# Tuning a nanobody against a hemerythrin-domain protein

One arginine stands out on the helical face of the hemerythrin HHE cation binding domain-containing protein from Sphingomonas palmae. The starting nanobody meets it with an aromatic ring, a backbone hydrogen bond and, despite the like charge, an arginine of its own.

Target sequence: MHDDHDRVHSLVAALRDQLGSDGPACAVTFARLRWSLTSDLLRHMALERLLLSRLQNTRDLRERCDQDERTFREHVARWPACAMQTRWHEYRSEFTAVLRLIEARLQFEQARRLTAAAPVGEVQRRSA

Starting nanobody: EVQLVESGGGLVQAGGSLRLSCVASGITLGGRIKAWYRQPPGNERDWVATINNFYEVYADSVKGRFTVSRDNAKNTLYLQMNSLEPEDTATYYCWDFRRRIWGQGTLVTVSS

Backbone model:
């Protein structure tokens, strides 16, 4: 059992700490963290999509997953290192928004897992 | 070919409210990431809020005071700004994430 949620959350926090007003705090560390986030987030979303494909009534959840992946992939494609270096303030503002969207997704997934873990309440709450 | 037009800015006293609008033409806004940014006088453009089909996220400085929303039928993005402070004085821009298009901006001035 692995801790994808905690790892992605830690990567997001570390990347936010690297976003200085005039550049990353450490360019080598920032590049490594960006690569790790890209790899880990896309793997996380692929696993989520697979799990959802086995459940009924998940069309909205699958659409959300697709939109979040597309958003992240478009961001990555828009900002190669040279563009990031020449337009740091634009990049920083966009990446800050992207990181907040990732956090919102992780919070939504956590809440959904807690809700999905309580189906026995229907049987045990027959009187309700 | 694609245009974003902001409106609703103006002068308001601290503690007041304004609602900004951003009307898109040439494309449909629905289903795509849209954002509000602001540029205080003499400063860089800063992110304010982002909306897509499922999430609304805010910069810490405006969370709880500002609300982003949209009306897909009117092809319009909104920013409701409450409890305005002098530090909110800026030109506000809407932004289409996918096409990297800015509007021309609408000025909000908050007097103390």
């Amino acid at each position: 059992m692995h801790d994808d949620h905690d790892r992605v959350h830690s990567l997001v926090a570390a990347l936010r700490d690297q976003l200085g007003s005039d550049g990353p705090a450490c360019a080598v560390t920032f590049a490594r963290l960006r690569w790790s986030l890209t790899s880990d987030l896309l793997r996380h979303m692929a696993l989520e999509r697979l799990l959802l494909s086995r459940l009924q009534n998940t069309r909205d959840l699958r659409e959300r997953c697709d939109q979040d992946e597309r958003t992240f992939r478009e961001h990555v494609a828009r900002w190669p290192a040279c563009a990031m270096q020449t337009r740091w303030h634009e990049y920083r503002s966009e990446f800050t928004a992207v990181l907040r969207l990732i956090e919102a997704r992780l919070q939504f997934e956590q809440a959904r897992r807690l809700t999905a873990a309580a189906p026995v309440g229907e049987v045990q709450r027959r009187s309700a | 070919e694609v245009q974003l037009v902001e409106s609703g800015g103006g002068l308001v006293q601290a503690g007041g409210s304004l609602r900004l609008s951003c009307v898109a033409s040439g494309i449909t806004l629905g289903g795509r990431i849209k954002a509000w940014y602001r540029q205080p006088p003499g400063n860089e453009r800063d992110w304010v809020a982002t909306i897509n089909n499922f999430y609304e996220v805010y910069a810490d400085s405006v969370k709880g005071r500002f609300t982003v929303s949209r009306d897909n039928a009117k092809n319009t993005l909104y920013l409701q700004m409450n409890s305005l402070e002098p530090e909110d004085t800026a030109t506000y821009y809407c932004w289409d994430f996918r096409r990297r298009i800015w509007g021309q901006g609408t000025l909000v001035t908050v007097s103390s």

All structures here are models, and every gain or loss in binding is a computed judgment of the modelled interface, with nothing measured. Residues are numbered sequentially along each chain, without an antibody numbering scheme.

That arginine is the target's Arg78, contacted by the nanobody's CDR3. CDR1 and CDR2 lie around target Asp68, Thr71 and Leu101, while framework residues reach target His89, Ser93 and Thr96. Each design is built on and compared with the parent sequence, the best one so far. Mutations are always in the nanobody.

## Leu29Ile, Ile33Phe, Asn52His and Glu56Ile

Together, Leu29Ile, Ile33Phe, Asn52His and Glu56Ile are expected to enhance affinity. In CDR1, Phe33 keeps the isoleucine's contacts with target Thr71 and Leu101 and extends to Ala97 and Val98, a largely nonpolar patch suited to a broad ring. In CDR2, Asn52 rested against target Gln67, whereas His52 hydrogen-bonds to target Asp68 and touches Leu101.

Positions 29 and 56 make no lasting contact before or after, so the gain more plausibly comes from the other two. This design becomes the parent sequence.

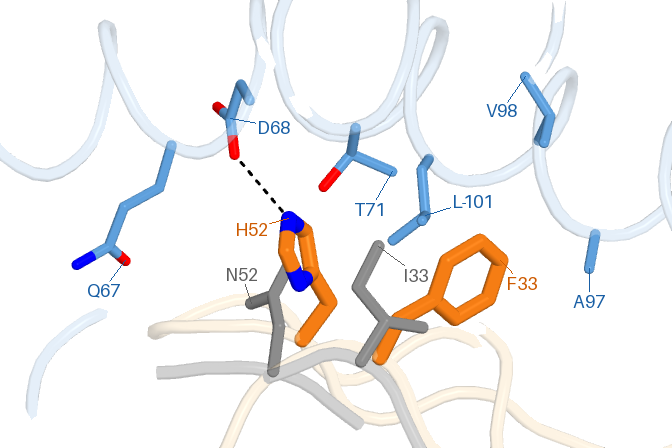
Ile33Phe and Asn52His near target Asp68, Thr71 and Leu101, with old side chains gray, new ones orange and target residues blue. In every panel, a dashed line is a polar contact in that particular model; the text counts only contacts that most of the models share.

## His52Leu, Phe54Glu, Trp95Asn and Arg100Tyr

Combining His52Leu, Phe54Glu, Trp95Asn and Arg100Tyr is expected to reduce affinity sharply. No reliable binding mode emerges, so only the parent's contacts can guide an explanation. Leucine cannot hydrogen-bond to target Asp68, and glutamate puts charge where Phe54 meets target Leu61, Arg64 and Phe108. The CDR3 mutations also replace side chains lying against target Glu94 and Arg78.

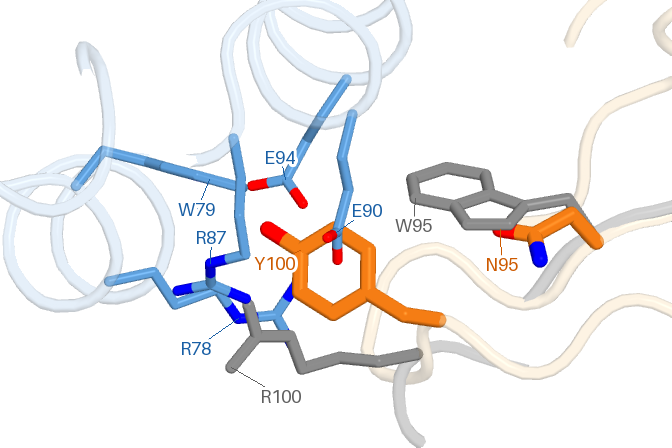
Arg100Tyr and Trp95Asn laid onto the parent's pose, near target Arg78, Arg87 and Glu94.

## His52Leu and Phe54Gly

With His52Leu and Phe54Gly, expected affinity falls steeply, and the nanobody cannot be placed with confidence. Leucine gives up the polar ring that bonds to target Asp68, while glycine removes the side chain touching target Leu61 and Phe108. This pair alone cannot show which loss matters.

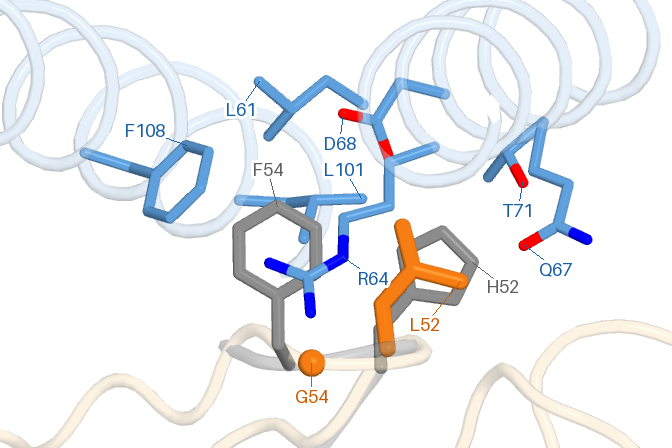
His52Leu and Phe54Gly beside target Leu61, Asp68 and Phe108.

## Phe33Tyr, Thr50Gln, Asn53Leu and Tyr55Arg

Phe33Tyr, Thr50Gln, Asn53Leu and Tyr55Arg are expected to reduce affinity greatly, leaving the pose uncertain. In the parent, Asn53 and Tyr55 both hydrogen-bond to target Asp68. Leucine cannot do so, and arginine may be repelled by target Arg105. Tyr33 and Gln50 also add polar bulk near target Leu101.

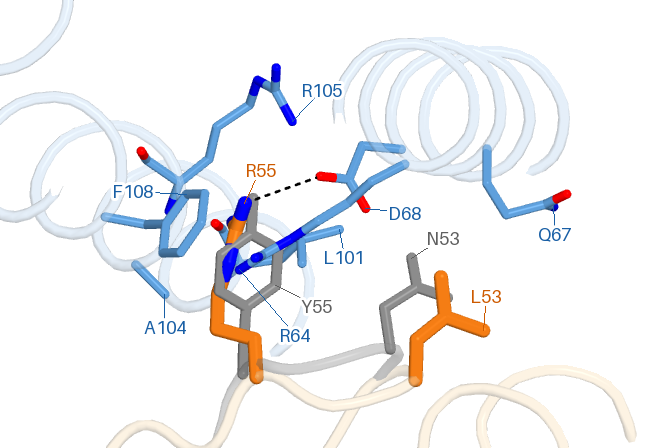
Tyr55Arg and Asn53Leu among target Gln67, Asp68 and Arg105.

## His52Phe, Phe54Gln, Trp95Lys and Arg98Lys

For His52Phe, Phe54Gln, Trp95Lys and Arg98Lys, the prediction is a large loss of affinity, with no trustworthy complex. Phenylalanine keeps a ring at 52 but lacks the nitrogens needed to bond with target Asp68. Lys95 could in principle pair with target Glu94, yet it sacrifices tryptophan's flat packing surface.

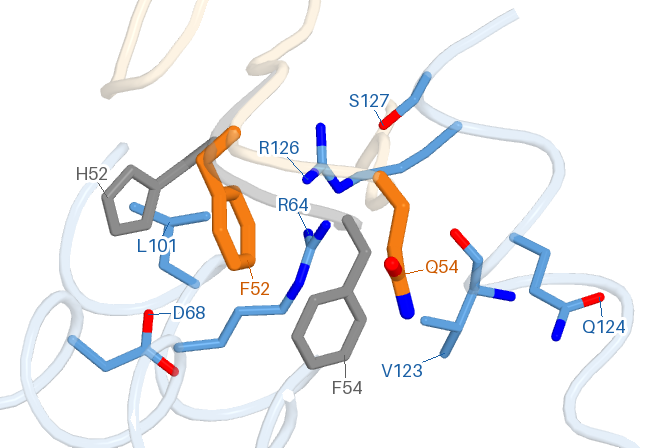
His52Phe and Phe54Gln laid onto the parent's pose, near target Arg64, Asp68 and Leu101.

## Phe54Leu and Arg100Gly

Phe54Leu with Arg100Gly is expected to reduce affinity. Leu54 fails to maintain the ring's contacts with target Leu61, Arg64 and Phe108, and Gly100 loses the packing against target Arg78. Framework Glu44 also leaves target His89. Removing a like charge might seem helpful, but arginines can stack, and that contact may outweigh the repulsion.

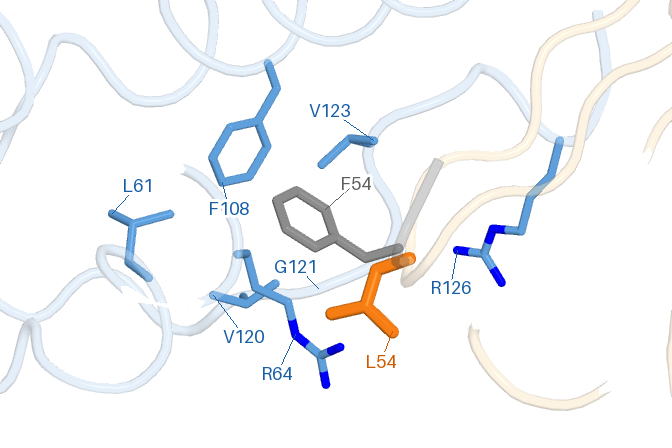
Phe54Leu near target Leu61, Arg64 and Phe108.

## Tyr55Phe and Arg100Gly

Pairing Tyr55Phe with Arg100Gly also lowers expected affinity. Phe55 still lies against target Ala104, Arg105 and Phe108, but loses the hydroxyl's bond to Asp68 and the contact with Leu101. Gly100 only grazes target Arg78. A new hydrogen bond from nanobody Arg32 to target Thr71 apparently does not compensate.

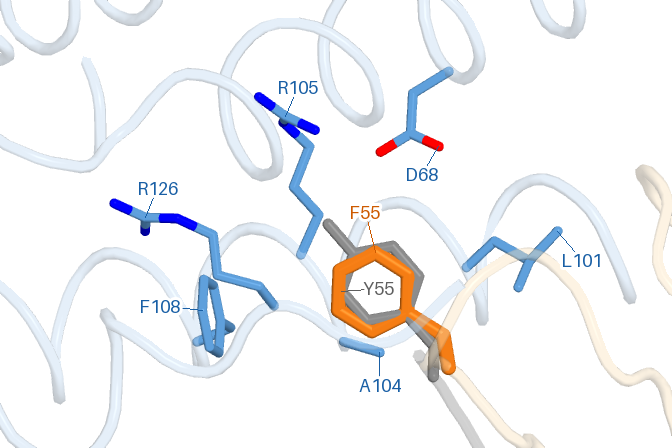
Tyr55Phe among target Asp68, Ala104, Arg105 and Phe108.

## Asn53Tyr and Tyr55Asn

Asn53Tyr and Tyr55Asn, which exchange two CDR2 side chains, are expected to reduce affinity severely. The pose becomes unreliable. Asparagine may be too small to cover the surface Tyr55 occupies, from target Asp68 to Phe108, and the parent's Asn53 bonds to target Gln67 and Asp68 are also at stake.

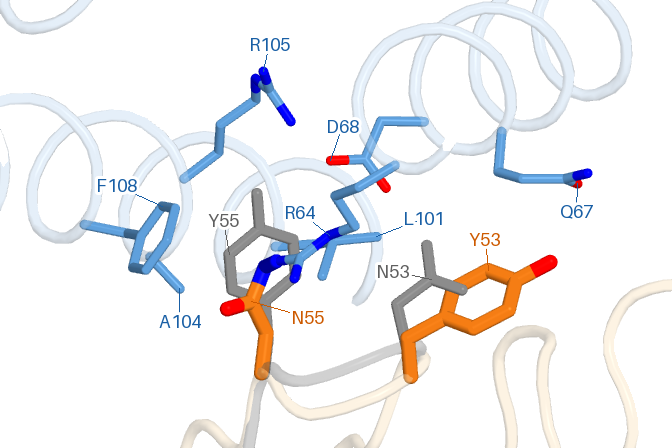
Tyr55Asn and Asn53Tyr near target Gln67, Asp68 and Phe108.

## Thr50Glu and Ile51Val

After Thr50Glu and Ile51Val, affinity is expected to decline. Thr50 touched target Leu101, whereas Glu50 touches Ala97 and forms a salt bridge with the target's Arg100. Position 51 stays out of the interface. The nanobody shifts, however, separating its Tyr37 from target Ser93 and its Glu44 from target His89. The new charge pair may cost more in fit than it returns.

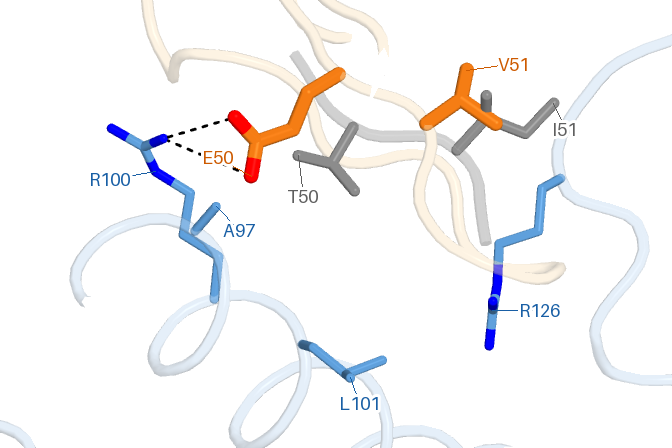
Thr50Glu and Ile51Val near target Ala97, Arg100 and Leu101.

## Phe54Ser and Phe97Leu

Phe54Ser and Phe97Leu bring a large predicted drop in affinity and no dependable pose. The parent's Phe97, in CDR3, nestles among target Thr71, Glu74, His75, Arg78 and Glu94, and its backbone bonds to Arg78. Leucine remains hydrophobic but lacks a flat face to lay against these side chains. Ser54 removes another ring, so the cause is not isolated.

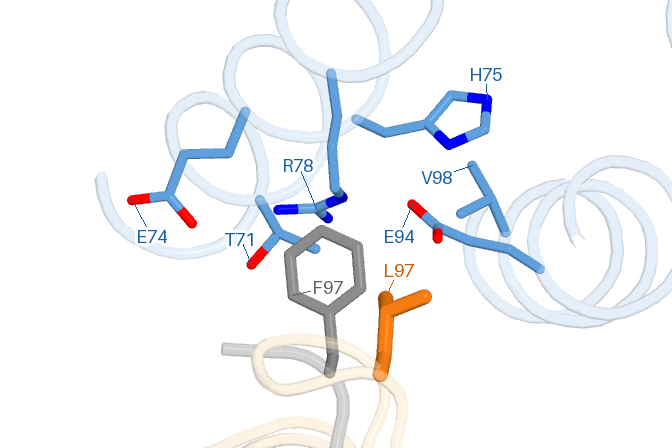
Phe97Leu among target Thr71, His75, Arg78 and Glu94.

## Phe33Leu and Phe54Gly

Phe33Leu and Phe54Gly are expected to enhance affinity, and this design becomes the parent sequence. Their own contacts do not explain why: Leu33 merely brushes target Thr71, Ala97 and Val98, and Gly54 makes no stable contact. Elsewhere, nanobody Arg32 bonds to target Thr71, Trp95 reaches target Ala97 and Trp102 reaches target Ser93, although Asn53 loses its bond to target Asp68.

Glycine may let CDR2 settle differently. Its acceptance here also suggests that His52Leu was the costly half of the earlier pair with Phe54Gly.

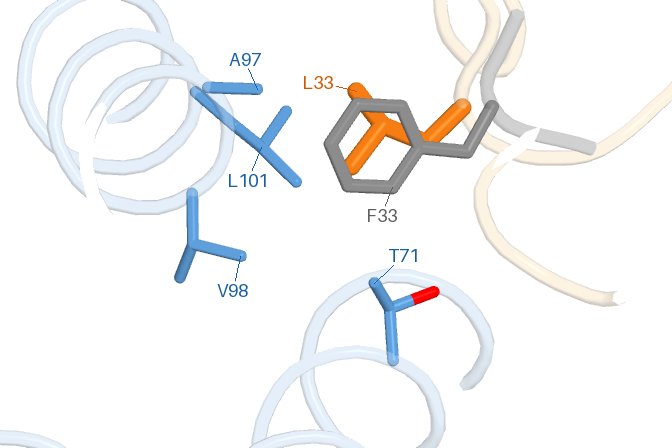
Phe33Leu beside target Thr71, Ala97, Val98 and Leu101.

## Leu33Ile, Asn53Gly, Tyr55Trp and Arg100Lys

Leu33Ile, Asn53Gly, Tyr55Trp and Arg100Lys are expected to weaken binding considerably, and no convincing complex forms. Tryptophan may be too bulky for Tyr55's place against target Arg64, Leu101, Arg105 and Phe108. Gly53 removes the side chain touching target Gln67, and lysine keeps the charge near target Arg78 without arginine's planar tip.

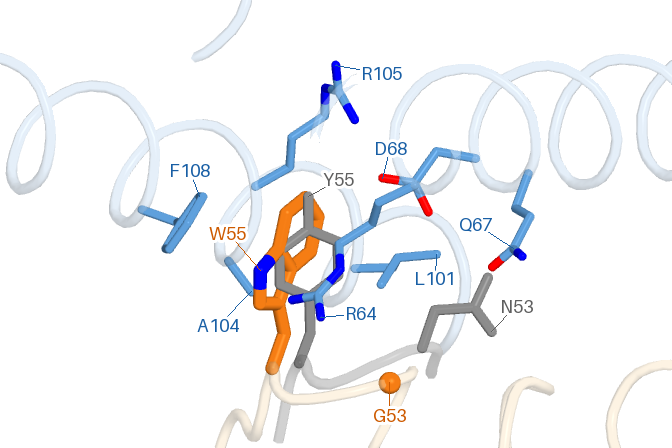
Tyr55Trp and Asn53Gly near target Arg64, Gln67 and Phe108.

## Leu33Ala, Asn53Tyr, Phe97His and Arg98Val

With Leu33Ala, Asn53Tyr, Phe97His and Arg98Val, expected affinity is far lower and the binding mode is unresolved. Alanine shortens an already marginal contact at 33. His97 offers a smaller, more polar ring, while branched Val98 could disturb the backbone that hydrogen-bonds to target Arg78.

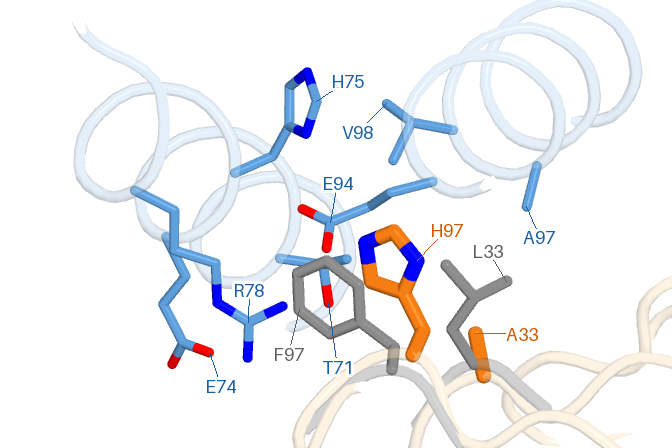
Phe97His and Leu33Ala laid onto the parent's pose, near target Thr71, His75 and Arg78.

## Tyr55Asp and Phe97Tyr

Tyr55Asp plus Phe97Tyr is expected to reduce affinity drastically, again without a credible pose. Aspartate replaces a ring lying on target Leu101 and Phe108 with a short acid, not far from target Asp68. Tyr97 adds only a hydroxyl, but the snug site around target His75 may have no room for it.

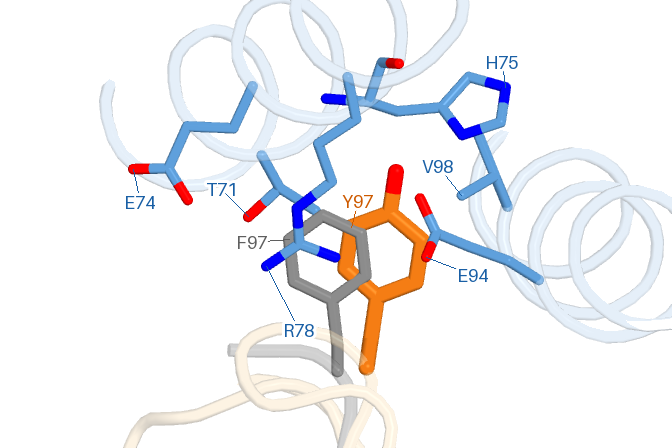
Phe97Tyr laid onto the parent's pose, among target Glu74, His75, Arg78 and Glu94.

## Leu33Phe and Lys34Met

Leu33Phe and Lys34Met raise expected affinity, and both are carried forward. The restored ring turns leucine's glancing contacts into packing on target Thr71, Ala97, Val98 and Leu101. Position 34 stays clear of the target, so any contribution from methionine is probably indirect.

Nanobody Asn53 now bonds to target Gln67, and nanobody Arg100 gains a salt bridge with target Glu90. Nanobody Arg32 gives up its contacts with target Gln67, Thr71 and Glu74.

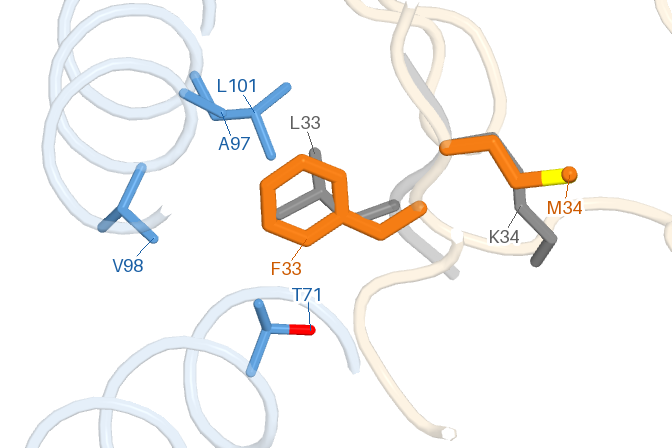
Leu33Phe and Lys34Met near target Thr71, Ala97, Val98 and Leu101.

## Asn53Ser, Tyr55Met, Val57Trp and Arg100Val

Asn53Ser, Tyr55Met, Val57Trp and Arg100Val are expected to reduce affinity substantially, with no well-defined pose. Methionine cannot reproduce Tyr55's bond to target Asp68, and valine cannot bridge to target Glu90. Serine may fall short of target Gln67, while Trp57 could crowd the target's Arg100.

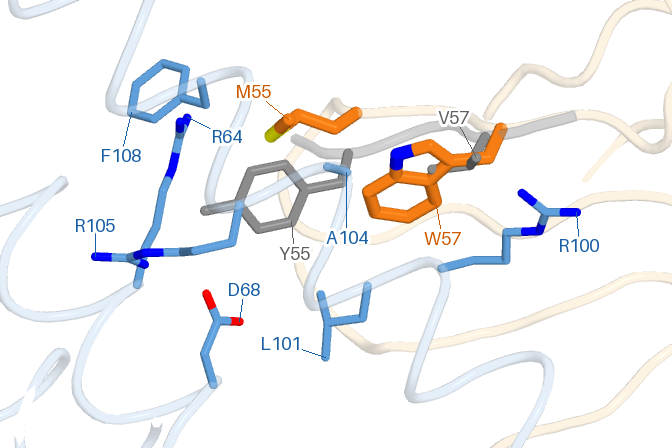
Tyr55Met and Val57Trp near target Asp68, Arg100 and Ala104.

## Tyr55Val, Phe97Asn, Arg98Thr and Arg100His

For Tyr55Val, Phe97Asn, Arg98Thr and Arg100His, predicted affinity drops heavily and the nanobody's placement is doubtful. Valine strips the ring from 55. The other mutations alter the CDR3 residues that engage target Arg78, probably weakening both the packing there and the salt bridge to target Glu90.

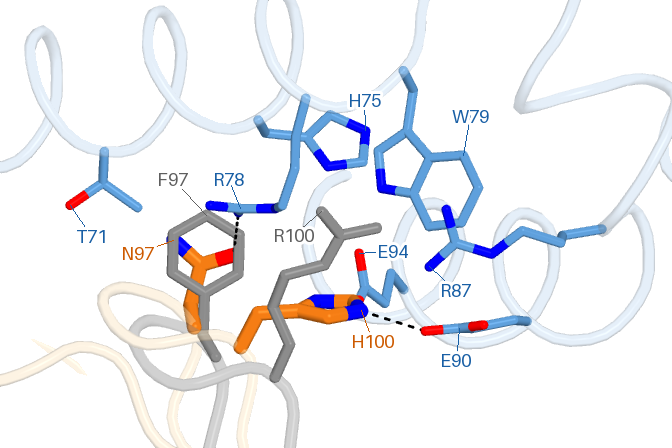
Phe97Asn and Arg100His around target His75, Arg78 and Glu90.

## Asn53Tyr and Tyr55His

Asn53Tyr with Tyr55His is expected to enhance affinity, giving a new parent sequence. Tyr53 packs against target Gln67, where asparagine made a hydrogen bond. His55 relinquishes tyrosine's wider contacts, including the bond to target Asp68, but rests on target Arg64 and hydrogen-bonds to it, as a neutral histidine can. Nanobody His52 gains packing on target Gln67 and Asp68, and Trp95 on target Ala97.

Tyr53 appeared in two unfavorable designs, so its effect seems to depend on the surrounding sequence.

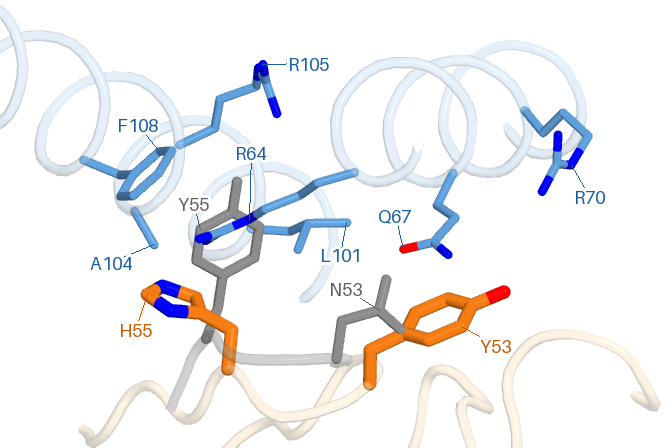
Tyr55His and Asn53Tyr near target Arg64, Gln67 and Leu101.

## His55Glu and Val57Phe

His55Glu and Val57Phe are expected to reduce affinity greatly, although the new contacts look attractive. Glu55 forms a salt bridge with target Arg64, and Phe57 packs on target Ala104, which valine only skimmed. However, nanobody His52 loses its packing on target Gln67 and Asp68, Trp47 leaves target Ala97, and Arg98 approaches the like-charged target Arg70. These changes may outweigh the gains, and the parent sequence stays.

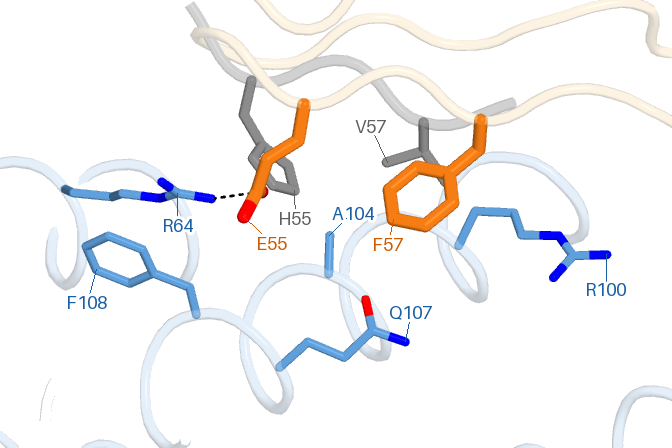
His55Glu and Val57Phe near target Arg64, Arg100 and Ala104.

## The resulting nanobody

The best design carries Leu29Ile, Ile33Phe, Lys34Met, Asn52His, Asn53Tyr, Phe54Gly, Tyr55His and Glu56Ile. Its interface is modelled with confidence, and its expected affinity is far above that of the starting nanobody.

Final sequence: EVQLVESGGGLVQAGGSLRLSCVASGITIGGRFMAWYRQPPGNERDWVATIHYGHIVYADSVKGRFTVSRDNAKNTLYLQMNSLEPEDTATYYCWDFRRRIWGQGTLVTVSS

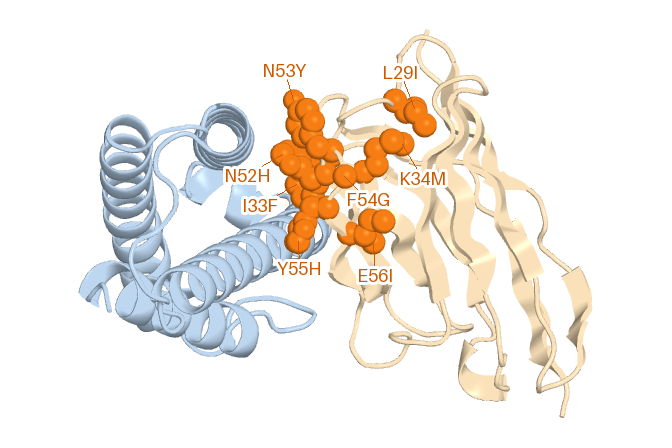
The final complex, with the target pale blue, the nanobody pale orange and side chains that differ from the start as orange spheres.

## What this target wants from a binder

Because mutations always came in groups, the preference at any single position is an inference. The predictions favor a broad, nonpolar Phe33 over target Thr71, Ala97, Val98 and Leu101, and a polar His52 bonding to target Asp68 and Thr71. At 55 they favor a modest ring that can hydrogen-bond, best represented by histidine against target Arg64, with Tyr53 on target Gln67. Position 54 needs no side chain in this setting.

They also favor an unchanged CDR3: Trp95 against target Glu94 and Ala97, Phe97 against target His75 and Arg78, the Arg98 backbone bonded to Arg78, and Arg100 reaching target Glu90. The framework completes the interface, with Tyr37 and Trp102 on target Ser93, Trp47 on target Thr96, Ala97 and Arg100, and Glu44 paired with target Arg92.

The predictions argue against nonpolar residues at 52, acids at 50 or 55, bulky rings at 57, and replacing the nanobody's Phe97 or Arg100. Here, a new salt bridge is not expected to pay off when it comes at the expense of existing packing.